# Reshaping a nanobody against a Trinickia tetratricopeptide repeat protein

The starting design is a nanobody lying across the helices and an adjoining loop of a tetratricopeptide repeat protein from Trinickia. No experiments stand behind this account: structures and binding effects alike are computational predictions.

Target sequence: MPHELAAAWQSMQKNDLKSAQGSLDRALAADPNNSEAFMLRQDLMSREQNRDDALIAARGCAAQHQWRCAWHNAGKALAIDSSSAEAKAMVQRSIVGSGAMDLPAGPGPDMPDGPVMPPGYH

Starting nanobody: QVQLQESGGGLVQPGGSLRLSCAASGSISGILATGWYRQPPGKQREWVATIFDWGDTNYADSVKGRFAISRDNAKNTVYLQMNDLKPEDTAVYYCNAMGDEDISWGQGTQVTVSS

The predicted pose of the binder on its target:
Amino acid sequence: MPHELAAAWQSMQKNDLKSAQGSLDRALAADPNNSEAFMLRQDLMSREQNRDDALIAARGCAAQHQWRCAWHNAGKALAIDSSSAEAKAMVQRSIVGSGAMDLPAGPGPDMPDGPVMPPGYH
Amino acid sequence: QVQLQESGGGLVQPGGSLRLSCAASGSISGILATGWYRQPPGKQREWVATIFDWGDTNYADSVKGRFAISRDNAKNTVYLQMNDLKPEDTAVYYCNAMGDEDISWGQGTQVTVSS
């Protein structure tokens, strides 16, 4: 099934592992001995393991309310697998938990010392 | 590092509309969320809206139903459509980009709602 293998390759280039899995499943159902499909599935399984490892780290950080750590690791998981619902939920949860959406405004006219943001913000 | 440039601010009458743009360049592949904030005259900066990389959005209660955040991936630009503008919306509007390691800020664009 050259079309299904091409679709799987394209999904993997977009880091869409859910779609890649679906295309590979269809390719292997049609031709169980396709060597290229087996090679692509091994790559997919490796990427899925790396995504799962990042999600395990993110969950560990979140359990300890270490939201910056959870944010970082969930972001890594999402970069590996753009289709991961768990990674998306953890990114949102950890950004909210970190308080980043509540970053204080710079001082008004009466505030000493100027902006509350670090000097390197540009 | 991500560089952000806001545009689209200006003077508008109450009830009018403006669309702000936040164009991103540089190391943009790591952006997880883009937000809009505003600093009214003499007040602290406050959150307005956020769009996540996968498209989910959140809004402050004060702007729900009047403002809409959106993204054009081809242009690496996030927009804030502001409708039914009120004098209390007068502020410098800033965008930020939240990556997995840091937050980058734009320099701001002035919005003035006045008769």

Numbering is sequential along each chain and follows no antibody scheme. The nanobody's CDR3 rests on target W71, H72 and I95, its CDR1 on G75 and V91, and its CDR2 on L78, K88, V91 and Q92. Framework residues meet the target loop around M101.

Each candidate makes one or more swaps in the parent sequence, the best nanobody so far.

## D100I

D100, in CDR3, only brushes target W71, H72, G75 and K76. The D100I form is predicted to grip the target much more tightly, and it becomes the parent sequence. The nanobody shifts, and I100 settles against target H72 and G75. Glycine leaves a helix surface exposed, which a nonpolar side chain can probably cover more cheaply than a water-loving carboxylate.

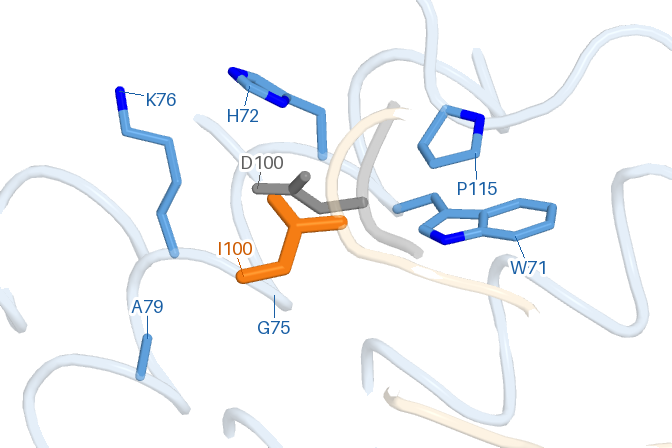
D100I, old side chain gray and new one orange, with target residues including H72, G75 and K76 in blue. The close-ups each come from a single predicted structure, whose polar contacts are dashed; the text goes by what most predictions agree on, which may be fewer bonds.

## D53S

D53, in CDR2, has no lasting contact with the target. The D53S variant is predicted to bind more strongly than the parent sequence and replaces it. S53 merely grazes target L78, but W54 gains target Q92 and I100 gains target K76. The benefit may be indirect, with a small neutral residue letting its neighbours settle.

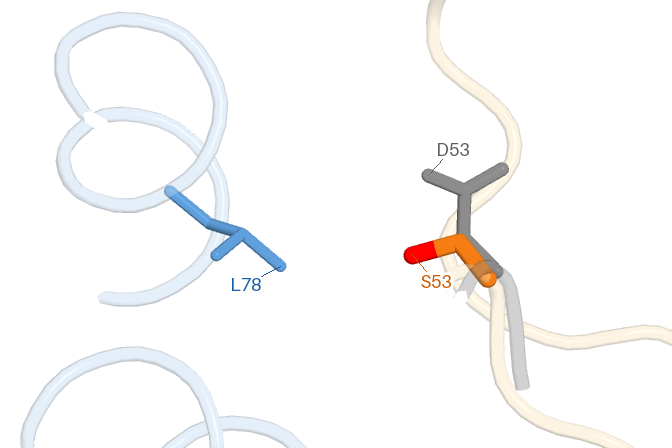
D53S beside target L78.

## I103Y

I103, in CDR3, leans on target W71. With I103Y, computed binding comes out about equal to that of the parent sequence, which stays. In a shifted pose, Y103 hydrogen-bonds to target R68 and meets P109, while the nanobody's M98 loses target W71. Gains and losses appear to cancel.

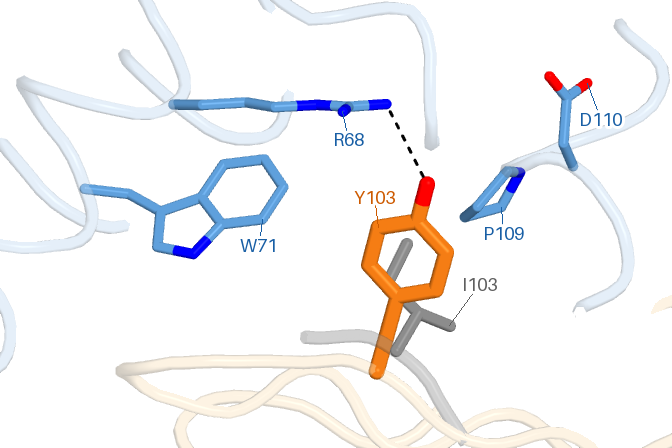
I103Y with target R68, W71 and P109, the old binder laid onto the new pose.

## F52H/G99T/I100S

F52 touches target Q92, the G99 backbone hydrogen-bonds to W71, and I100 covers H72, G75 and K76. This form is predicted to grip far less tightly and is dropped. No reliable placement emerges. Making two nonpolar contacts polar could be responsible, but the swaps cannot be judged separately.

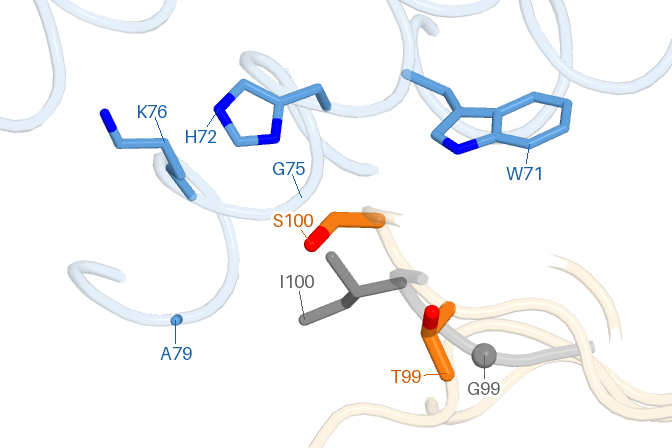
I100S and G99T with target W71, H72, G75 and K76.

## D56S/M98F/G99T

D56 skims target Q92, M98 lies against W71 and I95, and G99 makes its backbone bond to W71. Modelled binding is stronger for this variant, which becomes the parent sequence.

F98 keeps methionine's partners and adds target A100 and P112, while T99 and S56 behave much like their predecessors. The nanobody readjusts: F52 gains target V91 and M101 and W47 gains D102, though W54 loses Q92 and E101 its hydrogen bond to H72. A ring bridging helix and loop is a plausible benefit, but this candidate alone cannot assign credit.

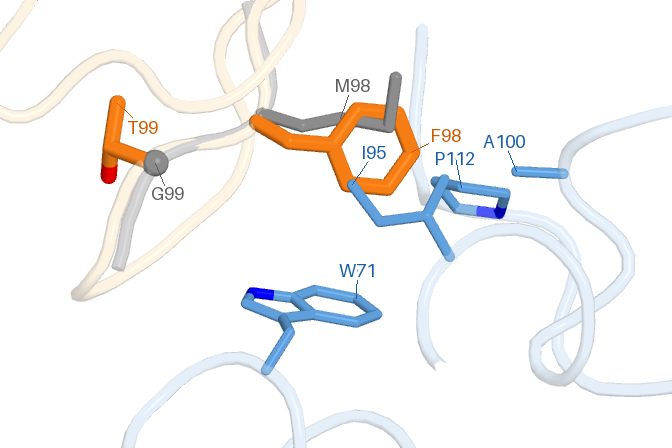
M98F and G99T with target W71, I95, A100 and P112, the old binder laid onto the new pose.

## I100Y

I100 covers target H72, G75 and K76, and its backbone hydrogen-bonds to H72. With I100Y, predicted binding comes out far weaker, so isoleucine stays. Tyrosine keeps those contacts, but the nanobody moves and W47 loses target D102. The ring may be too bulky to lie here without displacing the rest.

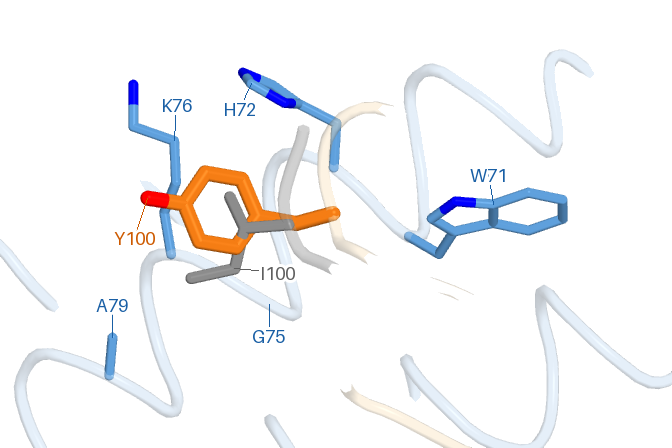
I100Y with target H72, G75, K76 and A79.

## S56T/F98M/I100T

S56 grazes target Q92, F98 spans W71, I95, A100 and P112, and I100 covers H72, G75 and K76. This form is predicted to grip less tightly and is set aside. T56 still only grazes, M98 trades target P112 for M101, and T100 packs against G75 alone, keeping its backbone bond. E101 gains hydrogen bonds to target R68 and H72, apparently too little to offset the thinner packing.

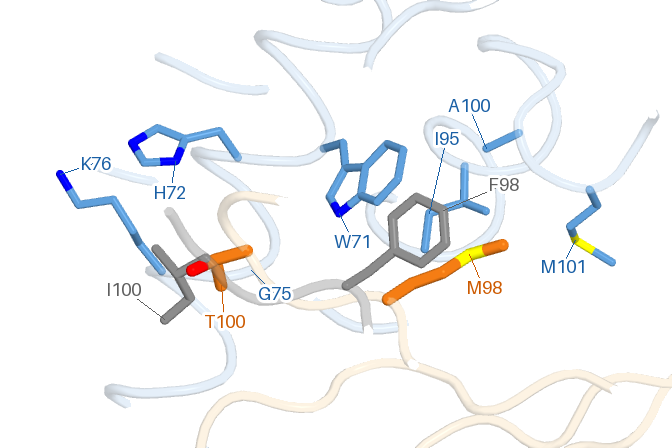
F98M and I100T with target W71, H72, G75 and I95.

## F52G/N58R/D102Q

F52 sits against target V91, Q92 and M101, N58 also touches M101, and the nanobody's D102 is marginally near target R68. The variant is expected to bind far more weakly and is discarded. It finds no dependable pose. Removing a ring and placing a charge beside the methionine are both possible causes.

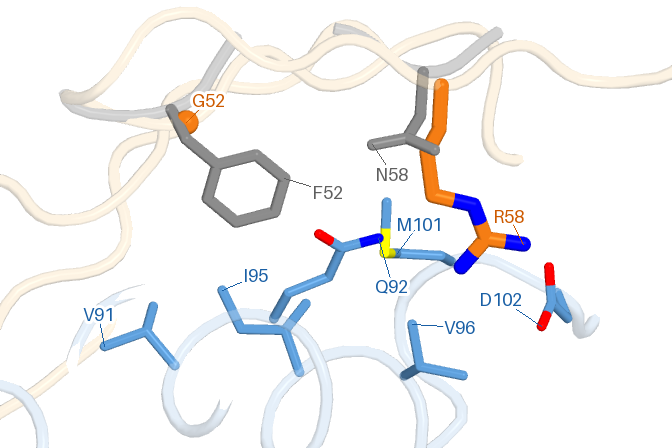
N58R and F52G with target V91, Q92 and M101.

## N58L/T99V/E101D

N58 touches target M101, the T99 backbone bonds to W71, and E101 brushes H72. With these swaps, computed binding comes out weaker, and the parent sequence stands. V99 and D101 keep the old contacts, but L58 leaves target M101 and only skims Q92. T50 also loses M101, and Y37 trades its bond to the target A100 backbone for contact with M101, suggesting a disturbed hold on the loop.

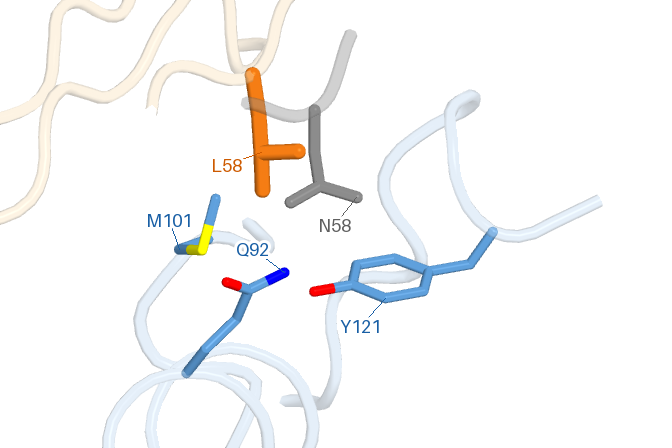
N58L with target Q92, M101 and Y121.

## F52W/F98N/T99V

F52 contacts target V91, Q92 and M101, F98 links W71 and I95 to the loop, and T99 bonds to W71. This form is predicted to grip much less tightly and is not kept. W52 adds target I95 and V99 retains the backbone bond, but N98 reaches neither A100 nor P112. Y37 and I100 also lose hydrogen bonds. Poorer loop packing may contribute, though no swap is isolated.

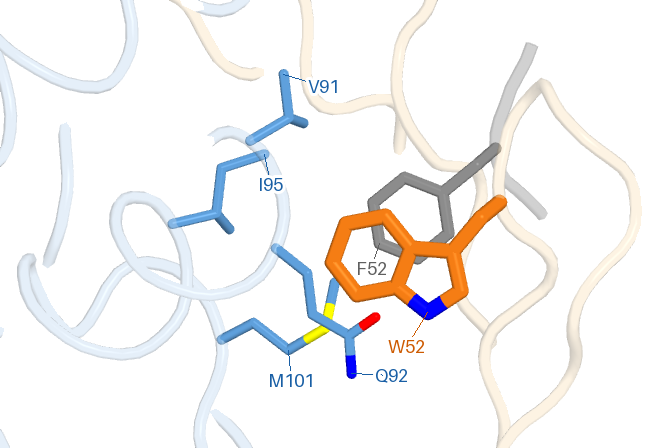
F52W with target V91, Q92, I95 and M101.

## L32F

L32, in CDR1, fits against target G75 and V91. The L32F variant is predicted to bind far more weakly, so leucine remains. The ring leaves G75 and picks up W71 and I95, while W47 and N58 lose contacts with the target loop. A larger residue probably cannot sit here without moving the nanobody.

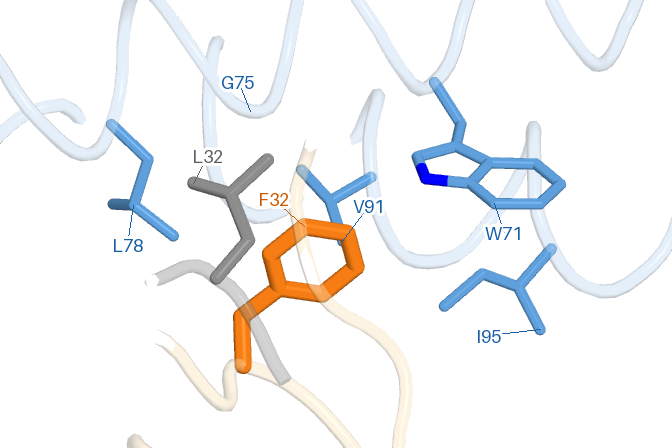
L32F with target W71, G75, V91 and I95.

## E101D

E101, in CDR3, has only slight contact with target H72. With E101D, modelled binding comes out far weaker, and glutamate stays. D101 forms a hydrogen bond to H72, yet F52 loses target V91 and M101, and Y37 its bond to A100. The shorter side chain may gain its bond at the expense of the overall fit. The predicted loss was milder alongside N58L/T99V, so effects need not add up.

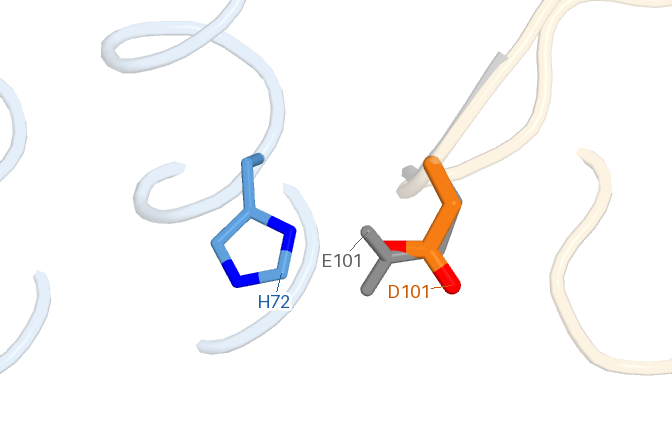
E101D with target H72, the old binder laid onto the new pose.

## F98M

F98 touches target W71 and I95 in the helices and A100 and P112 in the loop. The F98M form is predicted to grip far less tightly and is rejected. Methionine keeps only the helical partners, and W47 loses target D102. This lone reversal supports a real role for the ring in D56S/M98F/G99T, probably through its reach to the loop.

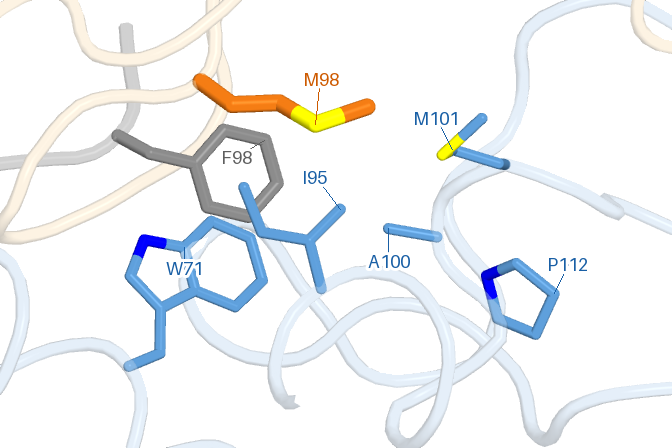
F98M with target W71, I95, A100 and P112.

## F98Y

This swap adds a hydroxyl to the ring lying among target W71, I95, A100 and P112. Predicted binding is weaker than for the parent sequence, which is retained. Y98 loses target P112, and N58 loses M101. The ring seems to preserve enough packing to cost less than methionine, but its polar tip may fit poorly.

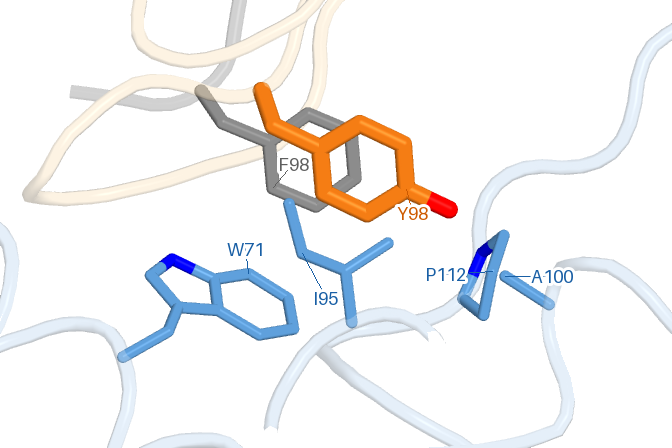
F98Y with target W71, I95, A100 and P112.

## T50K/F52R/E101Y

T50 and F52 both touch target M101, F52 also meets V91 and Q92, and E101 grazes H72. With these swaps, computed binding comes out far weaker, and none is kept. The model yields no trustworthy pose. Two long, positive side chains would plausibly suit this largely nonpolar patch badly, though E101Y may contribute.

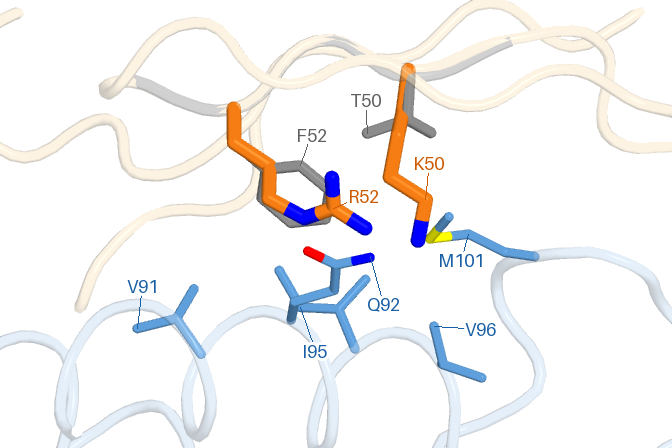
F52R and T50K with target V91, Q92 and M101, the variant laid onto the earlier design's pose.

## L32I

Leucine, lying against target G75 and V91, gives way to its isomer. The L32I form is predicted to grip much less tightly and is dropped. Like phenylalanine, I32 exchanges target G75 for W71, and W47 loses D102. Since size is unchanged, leucine's shape appears to matter.

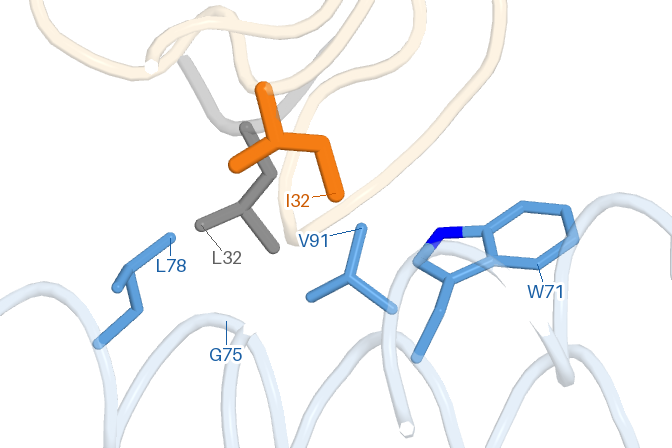
L32I with target W71, G75, L78 and V91.

## I103T

In the current parent sequence, I103 touches target W71 and P112. The I103T variant is expected to bind far more weakly, so isoleucine stays. T103 keeps only W71, while W47 loses target D102 and F52 loses V91. Tyrosine was tolerated in an earlier parent, so the position may need nonpolar bulk that threonine lacks.

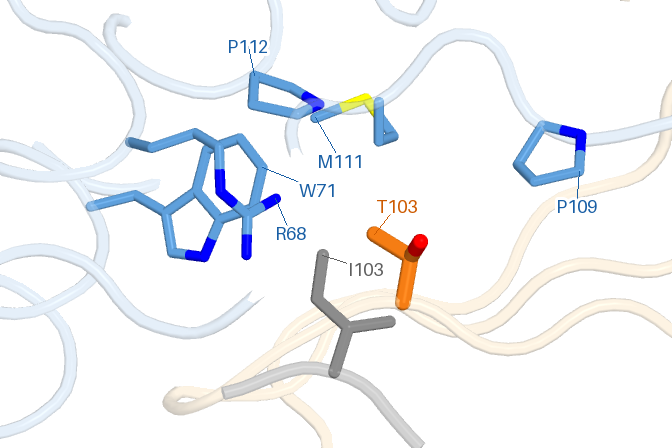
I103T with target W71, M111 and P112.

## F52S

F52 bridges target V91 and Q92 to M101. With F52S, predicted binding comes out far weaker, and the swap is discarded. Serine makes no persistent contact, and Y37, W47 and N58 all lose contacts with the target loop. The ring probably supports that whole side of the interface.

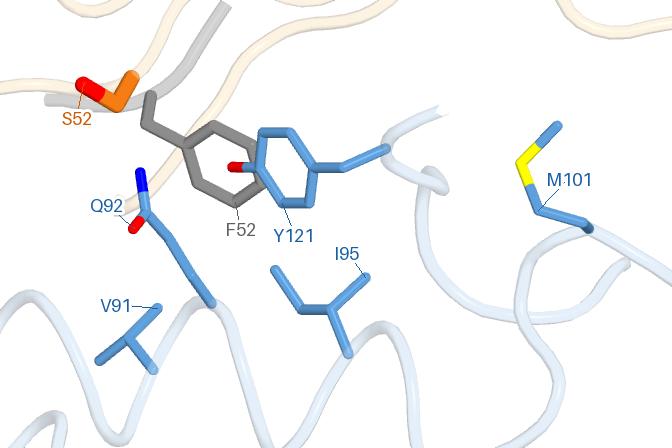
F52S with target V91, Q92, I95 and M101.

## L32V/S53V/W54Q

L32 meets target G75 and V91, S53 brushes L78, and W54 lies across L78, K88 and V91. This form is predicted to grip far less tightly and is not adopted. It docks differently, with V32 on target I95, V53 just reaching A100 and Q54 on L103. Lost helix packing is a likely cause, though the swaps share the blame in unknown proportions.

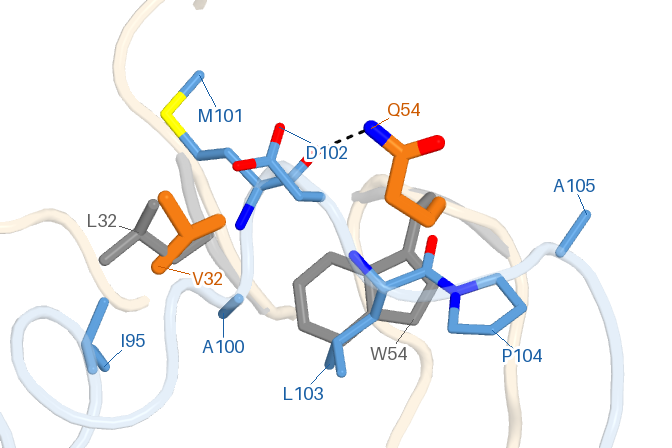
W54Q and L32V with target I95 and L103, the old binder laid onto the new pose.

## What this target wants from a binder

The best design carries D53S/D56S/M98F/G99T/D100I. It is predicted to bind far more strongly than the start, with a confidently modelled interface.

Final nanobody: QVQLQESGGGLVQPGGSLRLSCAASGSISGILATGWYRQPPGKQREWVATIFSWGSTNYADSVKGRFAISRDNAKNTVYLQMNDLKPEDTAVYYCNAFTIEDISWGQGTQVTVSS

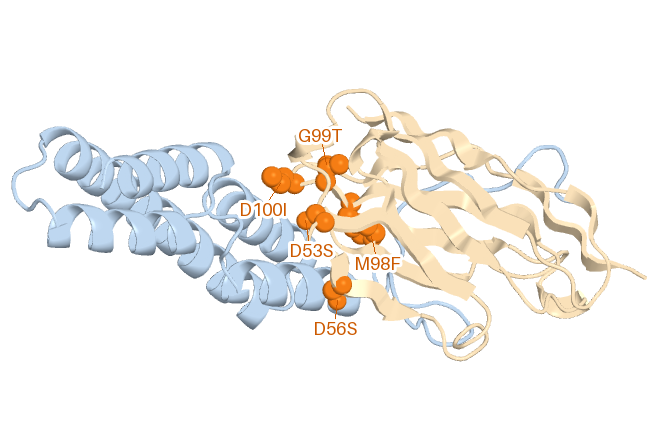
The final complex, target pale blue and binder pale orange, with side chains that differ from the start as orange spheres.

The predictions favor closely fitted nonpolar side chains that hold the target's helices and loop together. In CDR3, that means isoleucine at 100 over target H72, G75 and K76, phenylalanine at 98 between W71, I95, A100 and P112, and a bulky residue at 103. Elsewhere they favor leucine at 32 against target G75 and V91, phenylalanine at 52 reaching M101, and serine over aspartate at 53. The nanobody's W54 covers target L78, K88 and V91, and its Y37, W47 and W105 line the loop, though none was changed alone.

The predictions disfavor small polar replacements at 52 and 103, tyrosine or aspartate at 100, reshaping 32, giving up the ring at 98 and shortening E101. Positive charges near target M101 look unpromising too, although they were tried only in combinations. Above all, avoid gaining a local contact or hydrogen bond at the cost of packing across the wider interface.